Study guide: which edits help an antibody hold a SpoIIAA-like protein?

The target is a SpoIIAA-like protein from Flavobacteriaceae.

Target sequence: MNIIDSPVNSKIIATYTISIGKIYIFDCYVVAEYNEGLHLSFDDYEDVINIIDMHFANRKFGYIANRVNSYSFLLTDAHKYHKALPNLHVYAVVYYSTLARQNVDLENRFFQFNRESFSELSSAIEWVKMAMSKIKETQC

Starting antibody, heavy and light variable chains, each numbered sequentially from its first residue: VH: QVQLVESGGNVVQPGRSLRLSCTASGFTFSNHVMHWVRQAPDKGLEWVAIIFKSEGPKFYADSVKGRFTISRDNSKDTLYLQMNSLRAEDTAVYYCAKKNSALGLLQVAGVWGQGTTVTVSS VL: DIQMTQSPSTLSASVGDRVTITCRASQSIGMSLAWYQQKPGKAPKLLIYKASNLASGVPSRFSGSGSGTEFTLTISGLQPDDFATYYCQQRLGSGTFGQGTKVEIK

In silico complex, binder last:
């Protein structure tokens, strides 16, 4: 399900359309919905990183990759994401096929984030909000 | 040979409009976040506006929000600042600036143009 | 709204001196601070980013330190070319600059 069709649509603080897809800002987390058929490198994420920086700055945040479209990214870039996003507290991935789930399992071998995968968007949102609610000074 | 060249600065009356241009060369313009920064006579620097690599994300200082519009034309390697409803306090040298990706900070500009002067007086 | 306060406003020193400029933020900005040099009639030049990292082509006599709310720019062995105004900038919010410190060579 796309985030705009979800019950939390009314809680979106800001929406950005960028070259690789759409970014939706919430009070303590971000939802990313990227375009079909992309193979992304770290440089393709610069606008995403800058949007997060403008909204969260030094605050901890949750990140949800809502993979309603099929795309991949260069896994050897994982260390660059860790350096660029030191305040990413929890990383949720929502998949919609068995093949997409297998791809997420492979990705998890490259990342050091607290990262979980979900078959439903609502489950990912609940997990992120719960994890963020445990942080002192969060706005969840 | 990285160069940023501002143009379009002029003397105008309050309430008028002016468009600044910044022509880029020596780098892939479309791959960079771009800024406008201004400096009033005998005063410090003031960040004005930022535009991301895609044209969609734009941010403004409170002092210019609603009056100024930043834009870019990646086919012409050109950055723009449309300045409407100009006020005396907008009198400044306006610099075009480029974020270097290696800096890691959004508003930190690694390369600056020479500036173009805008004077708003009655 | 994060205010940046520099001290001193003006500083006189001799060639070879060690010069220190202080920048204070009204709230914590972590390491998110840059230093710029500006000579009369010229555009600013980046010296330091992320509080302590030297920008490309900047002489090693320049150094930056600090975190949170208090930051320093140090020039070890002041040269005639270092006559300029120095600005700090934070990147939280609007990217506010300090008011500047003018360094005058005796």
């Amino acid at each position: 399900m796309n985030i705009i069709d979800s019950p939390v649509n009314s809680k979106i603080i800001a929406t950005y359309t960028i070259s690789i897809g759409k970014i939706y800002i919430f009070d303590c987390y971000v939802v990313a919905e990227y375009n079909e058929g992309l193979h992304l490198s770290f440089d393709d994420y610069e606008d995403v990183i800058n949007i997060i920086d403008m909204h969260f700055a030094n605050r901890k945040f949750g990140y949800i990759a809502n993979r309603v479209n099929s795309y991949s990214f260069l896994l050897t870039d994982a260390h660059k994401y860790h350096k660029a996003l030191p305040n990413l507290h929890v990383y949720a991935v929502v998949y919609y096929s068995t093949l997409a789930r297998q791809n997420v399992d492979l990705e998890n071998r490259f990342f050091q984030f607290n990262r979980e995968s979900f078959s439903e968007l609502s489950s990912a949102i609940e997990w992120v909000k719960m994890a963020m609610s445990k942080i002192k000074e969060t706005q969840c | 040979q990285v160069q940023l060249v501002e143009s379009g600065g002029n003397v105008v009356q309050p309430g008028r409009s002016l468009r600044l241009s910044c022509t880029a060369s020596g780098f892939t313009f479309s791959n960079h976040v771009m800024h406008w920064v201004r400096q009033a006579p005998d005063k410090g620097l003031e960040w004005v506006a930022i535009i991301f690599k895609s044209e969609g994300p734009k941010f403004y200082a409170d002092s210019v929000k609603g009056r100024f519009t930043i834009s870019r034309d990646n086919s012409k390697d050109t950055l723009y600042l449309q300045m409407n409803s100009l006020r005396a306090e907008d009198t400044a040298v306006y610099y075009c600036a480029k974020k270097n990706s290696a800096l890691g900070l959004l508003q930190v500009a690694g390369v600056w143009g020479q500036g173009t002067t805008v004077t708003v007086s009655s | 709204d994060i205010q940046m306060t520099q001290s001193p406003s003006t500083l006189s020193a001799s060639v070879g001196d060690r010069v220190t400029i202080t920048c204070r933020a009204s709230q914590s900005i972590g390491m998110s601070l840059a230093w710029y040099q500006q000579k009369p009639g010229k555009a600013p030049k980046l010296l330091i980013y992320k509080a302590s990292n030297l920008a490309s082509g900047v002489p090693s006599r320049f150094s930056g330190s600090g975190s949170g709310t208090e930051f320093t720019l140090t020039i070890s062995g002041l040269q005639p070319d270092d006559f300029a105004t120095y600005y700090c900038q934070q990147r939280l919010g609007s990217g506010t600059f300090g008011q500047g410190t003018k360094v005058e060579i005796k």

Every structure and every outcome below is a computed prediction; nothing here was measured.

1. Would heavy S54Y, heavy F59W and light S32V, made together, likely compromise the hold of the antibody on the target?

Result: Yes, the predicted hold is badly compromised, and the starting antibody stays the reference. In the reference, heavy S54 in CDR-H2 hydrogen-bonds to D47 on a target helix through both its side chain and its backbone. Heavy F59, also in CDR-H2, lies against the target's Y16 and M54, while light S32 in CDR-L1 has no steady contact. The variant's placement on the target is too uncertain to say what the new side chains do. Y54 and W59 are both bulkier than the residues they replace, so crowding is a possible cause, but the three edits can't be separated.

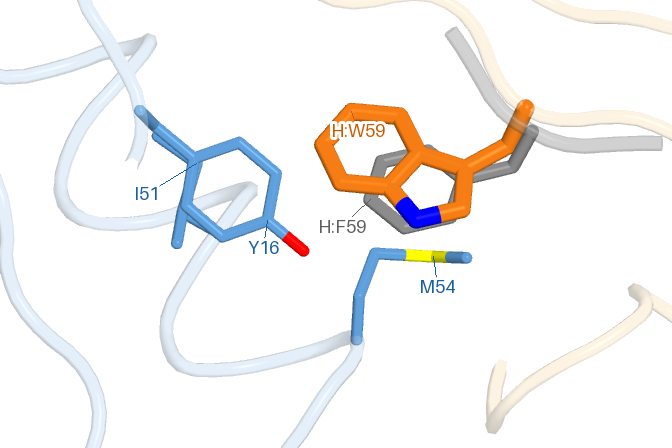
Heavy F59W with target residues Y16, I51 and M54; the old side chain is gray, the new one orange and the target blue. Only one of the repeated predictions is pictured each time, with dashes for its possible hydrogen bonds; only those that persist from model to model count as bonds in the text.

2. Is the variant with heavy F52P, heavy L106F and light G30D a stronger binder than the reference?

Result: No, it is predicted to be much weaker, and the reference is unchanged. Heavy F52 in CDR-H2 covers the target's D47, N50 and I51, and heavy L106 in CDR-H3 rests on N50 and M54. Light G30 in CDR-L1 only grazes N58. The new contacts can't be read, because the variant has no reliable placement. Proline is smaller than phenylalanine and probably covers the helix less well at position 52, though the design does not show which edit does the harm.

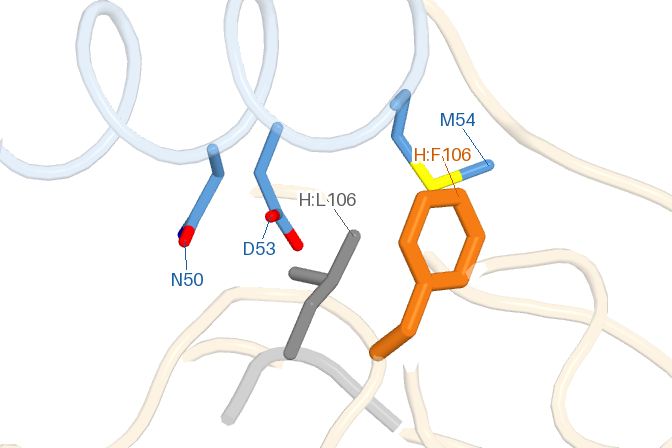
Heavy L106F with target residues N50, D53 and M54, the variant laid onto the earlier design's pose.

3. Would you expect heavy K53L with light R91F to destabilise the antibody–target complex?

Result: Yes, the complex is likely destabilised, and by a large amount, so the reference stands. Heavy K53 in CDR-H2 forms a salt bridge with the target's E46 and a backbone hydrogen bond to D47. Light R91 in CDR-L3 forms a salt bridge with D53. Both edits swap a positive charge facing an acid for a greasy side chain, which probably costs binding. How much each one matters is not shown, and the variant's own contacts remain unclear.

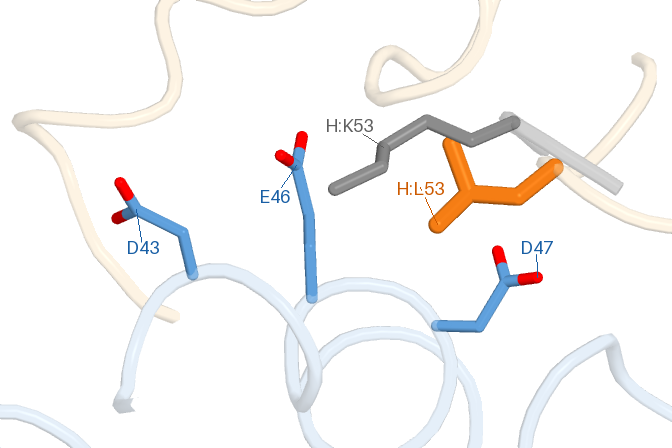
Heavy K53L with target residues D43, E46 and D47.

4. Would heavy F59L with light R91N likely compromise the hold of the antibody on the target?

Result: Yes, the hold is predicted to suffer greatly, and the reference is kept. Heavy F59 sets an aromatic ring against Y16 and M54 of the target, and light R91 pairs with the acid D53. Leucine is greasy but has no ring, and asparagine is polar but carries no charge. Either loss may contribute, and the pair can't be split. The variant's position on the target is not dependable enough to list new contacts.

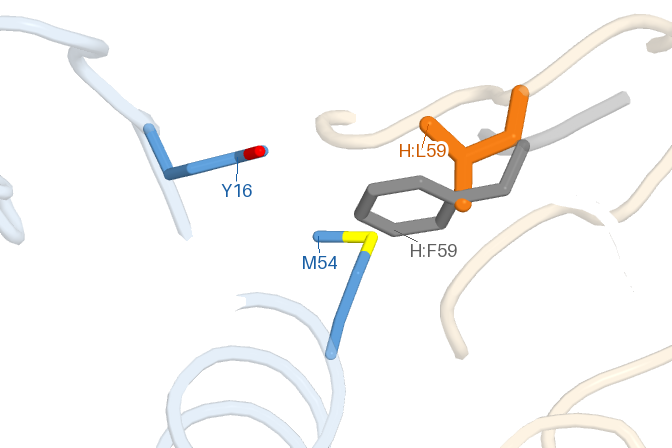
Heavy F59L with target residues Y16 and M54.

5. Is the variant with heavy K53N and heavy K99A a stronger binder than the reference?

Result: No, it is predicted to be far weaker, and the reference does not change. In the reference, heavy K53 in CDR-H2 and heavy K99 in CDR-H3 both form salt bridges with the target's E46. Neither asparagine nor alanine carries a charge, so E46 probably loses both of its positive partners at once. The design doesn't tell which lysine matters more, and no trustworthy arrangement emerges for the replacements.

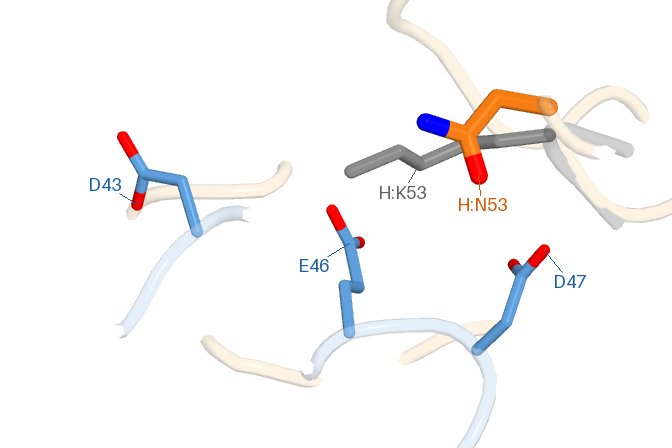
Heavy K53N with target residues D43, E46 and D47, the variant laid onto the earlier design's pose.

6. Would you expect heavy S54E with light G93A to destabilise the antibody–target complex?

Result: Yes, the complex is likely destabilised, again severely, and the reference remains. Heavy S54 makes its two hydrogen bonds to the target's D47, whereas light G93 in CDR-L3 only brushes M54. Glutamate puts a negative charge where the partner is itself an acid, so repulsion is a plausible cause. Light G93A changes at the same time, however, and the variant's contacts can't be read with confidence.

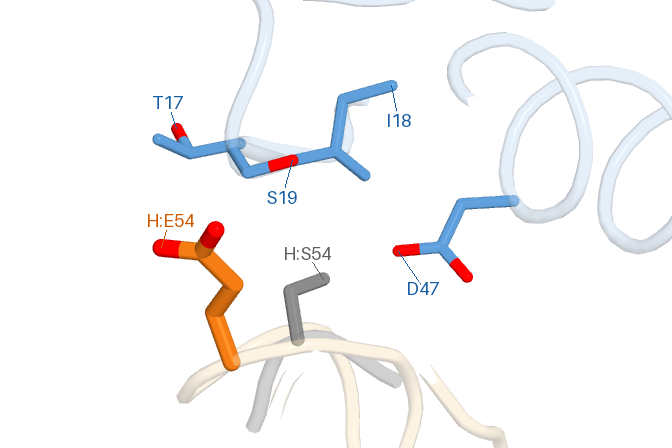
Heavy S54E with target residues T17, I18, S19 and D47.

7. Would heavy K53R with heavy L106K likely compromise the hold of the antibody on the target?

Result: Unlikely; the hold is predicted to tighten, and both edits pass into the reference. Heavy R53 keeps the backbone hydrogen bond to the target's D47 and trades the salt bridge with E46 for one with D43, adding a side-chain hydrogen bond to D43's backbone. Heavy K106 gives up L106's packing on N50 and M54 and finds no steady contact. Heavy K99 loses its salt bridge with E46, but heavy S101 and A102 gain hydrogen bonds to that residue, and heavy L103 now packs on F42. Arginine's retained positive charge probably suits this acidic patch, though the gain belongs to the pair.

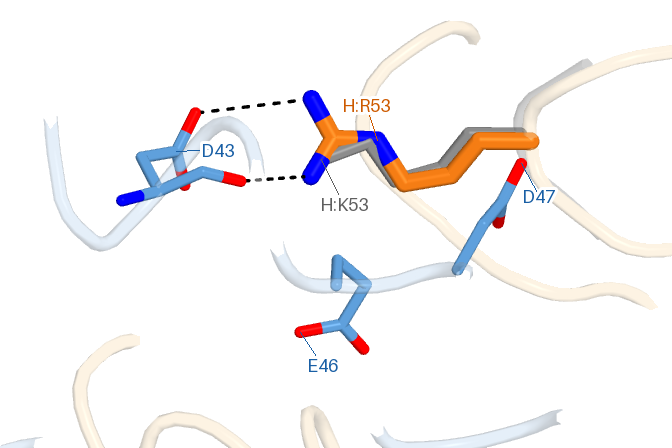
Heavy K53R with target residues D43, E46 and D47.

8. Is the variant with heavy F52L and light S94Y a stronger binder than the reference?

Result: Yes, it is predicted to be stronger, and it becomes the new reference. Heavy L52 still covers the target's D47, N50 and I51 but no longer reaches M54. Light Y94 in CDR-L3 rests on M54, as S94 did. Light S28 gains a backbone hydrogen bond to N58, while heavy S101 and A102 lose their hydrogen bonds to E46 and heavy L103 leaves D43. The larger aromatic surface of tyrosine may suit M54 better than serine does, but the two edits are not tested apart.

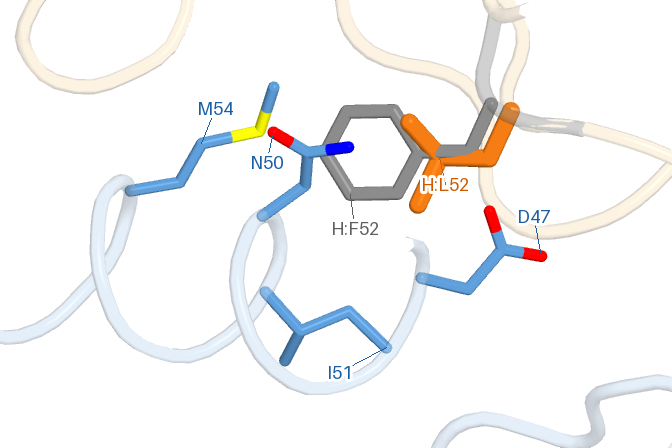
Heavy F52L with target residues D47, N50, I51 and M54.

9. Would you expect light L92S to destabilise the antibody–target complex?

Result: No, the complex is likely stabilised, and S92 joins the reference. Light L92 in CDR-L3 packs on A57 and N58 in a target loop. Light S92 stays against A57 and forms a hydrogen bond to N58, and heavy L103 packs on D43 again. This edit stands alone, so the predicted gain is its own. A small polar side chain probably matches polar N58 better than a greasy one.

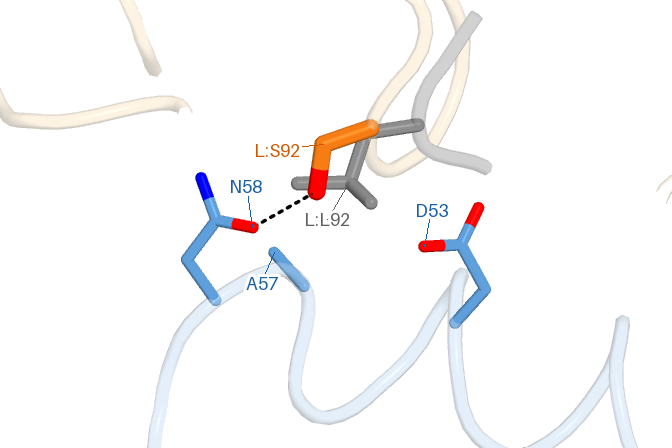
Light L92S with target residues D53, A57 and N58.

10. Would heavy V33A with heavy L103I likely compromise the hold of the antibody on the target?

Result: Unlikely; the hold is predicted to stay about the same, and the reference is not replaced. Heavy V33 in CDR-H1 only skims the target's E46 and N50, and A33 only skims N50. In CDR-H3, heavy I103 packs on F42, D43 and E46 exactly as L103 does. Leucine and isoleucine are alike in size and greasiness, which probably explains why little changes there.

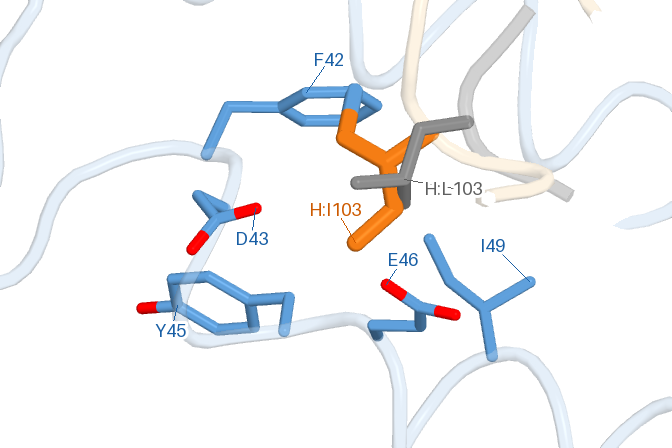
Heavy L103I with target residues F42, D43, Y45, E46 and I49.

11. Is the variant with heavy S54E a stronger binder than the reference?

Result: No, it is predicted to be weaker, and S54 stays. In the current reference, heavy S54 packs on the target's I18, forms a side-chain hydrogen bond to the backbone of S19, and bonds to D47 through both side chain and backbone. E54 loses all of this and merely grazes S19. With no other edit present, the predicted loss belongs to glutamate, probably because its negative charge sits poorly near D47.

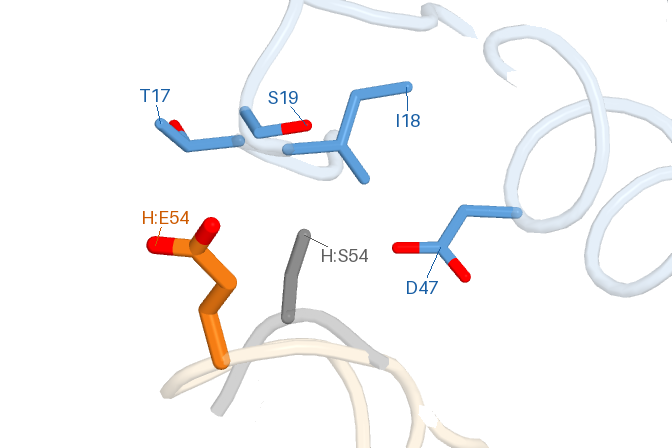
Heavy S54E in the current reference, with target residues T17, I18, S19 and D47.

12. Would you expect heavy P57V with heavy G104P to destabilise the antibody–target complex?

Result: No, the complex is likely stabilised, and both edits are carried forward. In CDR-H2, heavy P57 packs on the target's Y16 and I18, while V57 packs on Y16 and I51. In CDR-H3, heavy G104 has no steady contact, but P104 lies against F42, K83 and A84. Heavy K106 also gains a salt bridge with D43. Proline offers a greasy surface that glycine lacks, which may help beside F42, though the credit can't be divided.

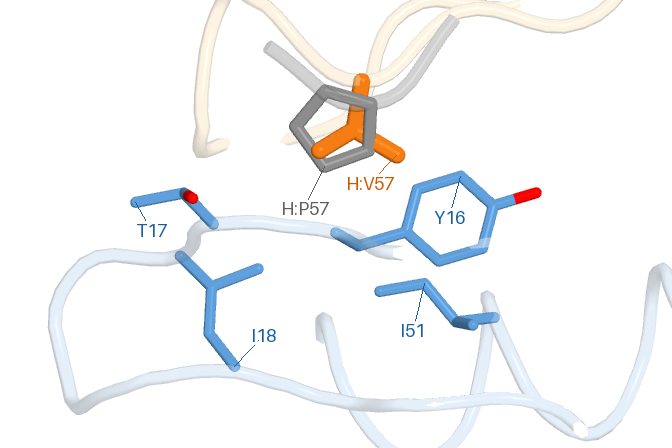
Heavy P57V with target residues Y16, T17, I18 and I51.

13. Would heavy S54D likely compromise the hold of the antibody on the target?

Result: Yes, the hold is predicted to weaken, and the reference keeps S54. Heavy D54 retains the packing on the target's I18, the side-chain hydrogen bond to the backbone of S19 and the backbone hydrogen bond to D47. It loses the side-chain hydrogen bond to D47. Elsewhere, heavy S101 loses its hydrogen bond to E46, L103 its packing on E46 and P104 its packing on F42. Two like charges, D54 and D47, probably make poor neighbours.

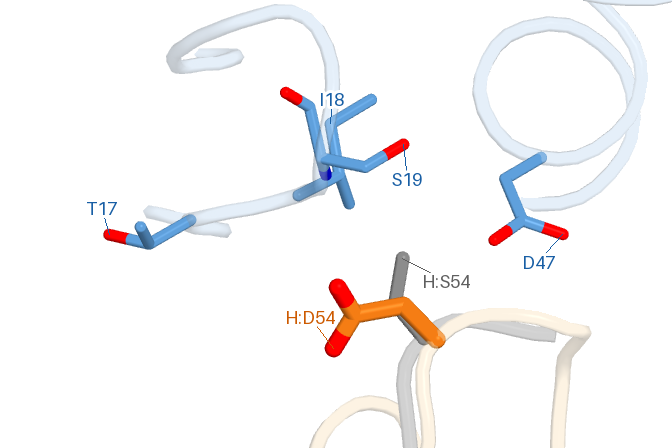
Heavy S54D with target residues T17, I18, S19 and D47.

14. Is the variant with heavy E55P, heavy L105G and light R91F a stronger binder than the reference?

Result: Yes, it is predicted to be stronger, and all three edits enter the reference. The edited positions themselves explain little. Heavy position 55 in CDR-H2 has no steady contact before or after, light position 91 grazes D53 either way, and heavy G105 in CDR-H3 swaps L105's packing on K80 for a light touch on I49, N50 and D53. The clearer gains lie nearby: heavy K99 regains a salt bridge with E46, and K106 packs on D53 and forms a salt bridge with it. In exchange, R53 loses a salt bridge with E46, S101 a hydrogen bond to E46 and L103 its packing on F42. Small, flexible glycine may give K106 more freedom, but that is only a guess.

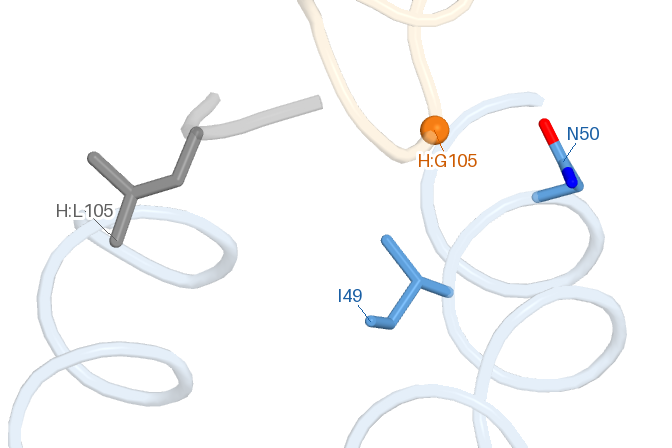
Heavy L105G with target residues I49 and N50, the old binder laid onto the new pose.

15. Would you expect heavy G105N with heavy Q107Y to destabilise the antibody–target complex?

Result: Yes, the complex is likely destabilised, so G105 and Q107 are retained. In CDR-H3, heavy Q107 hydrogen-bonds to the target's N50 and packs on M54, and Y107 does neither steadily. N105 loses even the faint touches of G105. A regained salt bridge from heavy R53 to E46 and a hydrogen bond from light S28 to N58 do not make up for this in the prediction. Both new residues are bulkier than the old ones and may fit less well, but their effects are not separated.

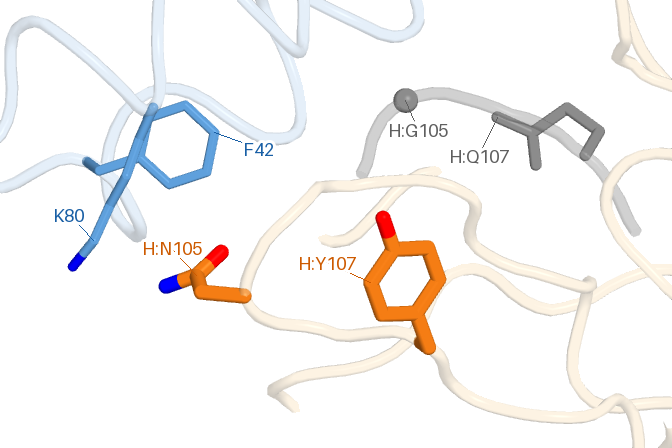
Heavy G105N and heavy Q107Y with target residues F42 and K80, the old binder laid onto the new pose.

16. Would heavy S54E with light G30E likely compromise the hold of the antibody on the target?

Result: Unlikely; the hold is predicted to stay about the same, and the reference is left as it is. Heavy E54 keeps its packing on the target's I18 and its backbone hydrogen bond to D47, but loses the side-chain hydrogen bonds to D47 and to the backbone of S19. Light E30 grazes N58 just as G30 does, and heavy R53 now packs on D47. E54 holds on to more contacts here than when it was tried alone, which may soften its cost. The contacts do not show whether light G30E helps.

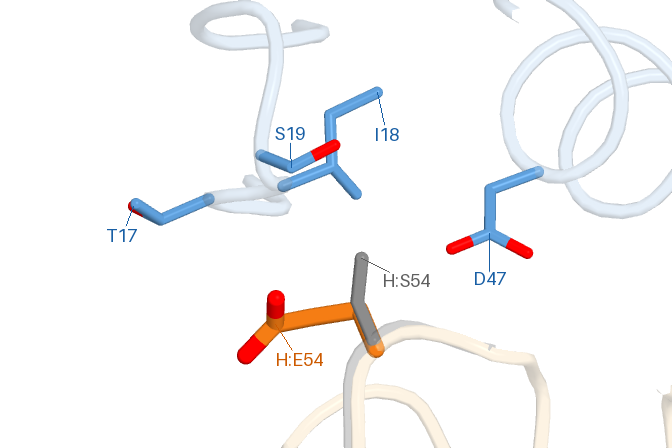
Heavy S54E, made alongside light G30E, with target residues T17, I18, S19 and D47.

The overall best is the design from question 14, predicted to bind far better than the starting antibody: VH: QVQLVESGGNVVQPGRSLRLSCTASGFTFSNHVMHWVRQAPDKGLEWVAIILRSPGVKFYADSVKGRFTISRDNSKDTLYLQMNSLRAEDTAVYYCAKKNSALPGKQVAGVWGQGTTVTVSS VL: DIQMTQSPSTLSASVGDRVTITCRASQSIGMSLAWYQQKPGKAPKLLIYKASNLASGVPSRFSGSGSGTEFTLTISGLQPDDFATYYCQQFSGYGTFGQGTKVEIK

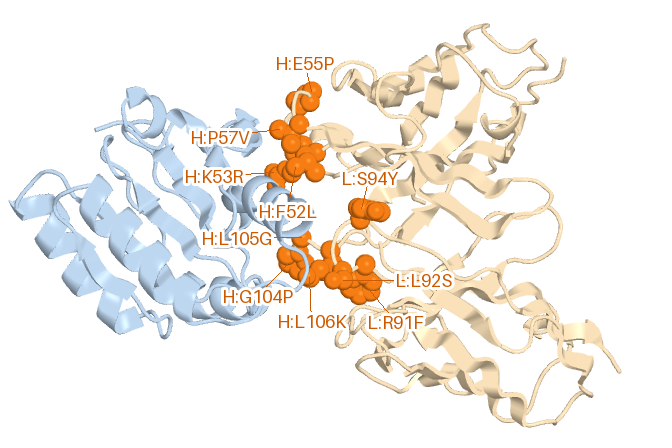
The whole final complex, with the target pale blue, the antibody pale orange and the side chains that differ from the start shown as orange spheres.

What this target wants from a binder

The predictions favor a heavy chain that meets the acidic helix face with positive charge. Heavy position 53 does best as arginine, reaching D43; the variants with leucine or asparagine there fare badly, though always with a second edit. Lysines at heavy 99 and 106 pair with E46 and D53 in the final design. Light R91 proves replaceable once other contacts have changed.

Heavy position 54 favors a small, uncharged, hydrogen-bonding serine beside D47 and S19. Aspartate and glutamate each weaken the predicted hold when tried alone, and glutamate at best ties when paired with another edit.

Greasy contacts matter around Y16, I51 and M54. Phenylalanine at heavy 59 is worth keeping, since both designs that change it do badly, and leucine at heavy 52 and valine at heavy 57 both sit in improved designs. Heavy Q107 also looks worth keeping for N50 and M54. On the light chain, serine at 92 suits N58, the clearest single gain, and tyrosine at 94 suits M54.

What to avoid, then, is negative charge next to D47, the loss of positive charge at heavy 53, and bulky swaps at heavy 54. Where edits came together, these lessons remain tentative.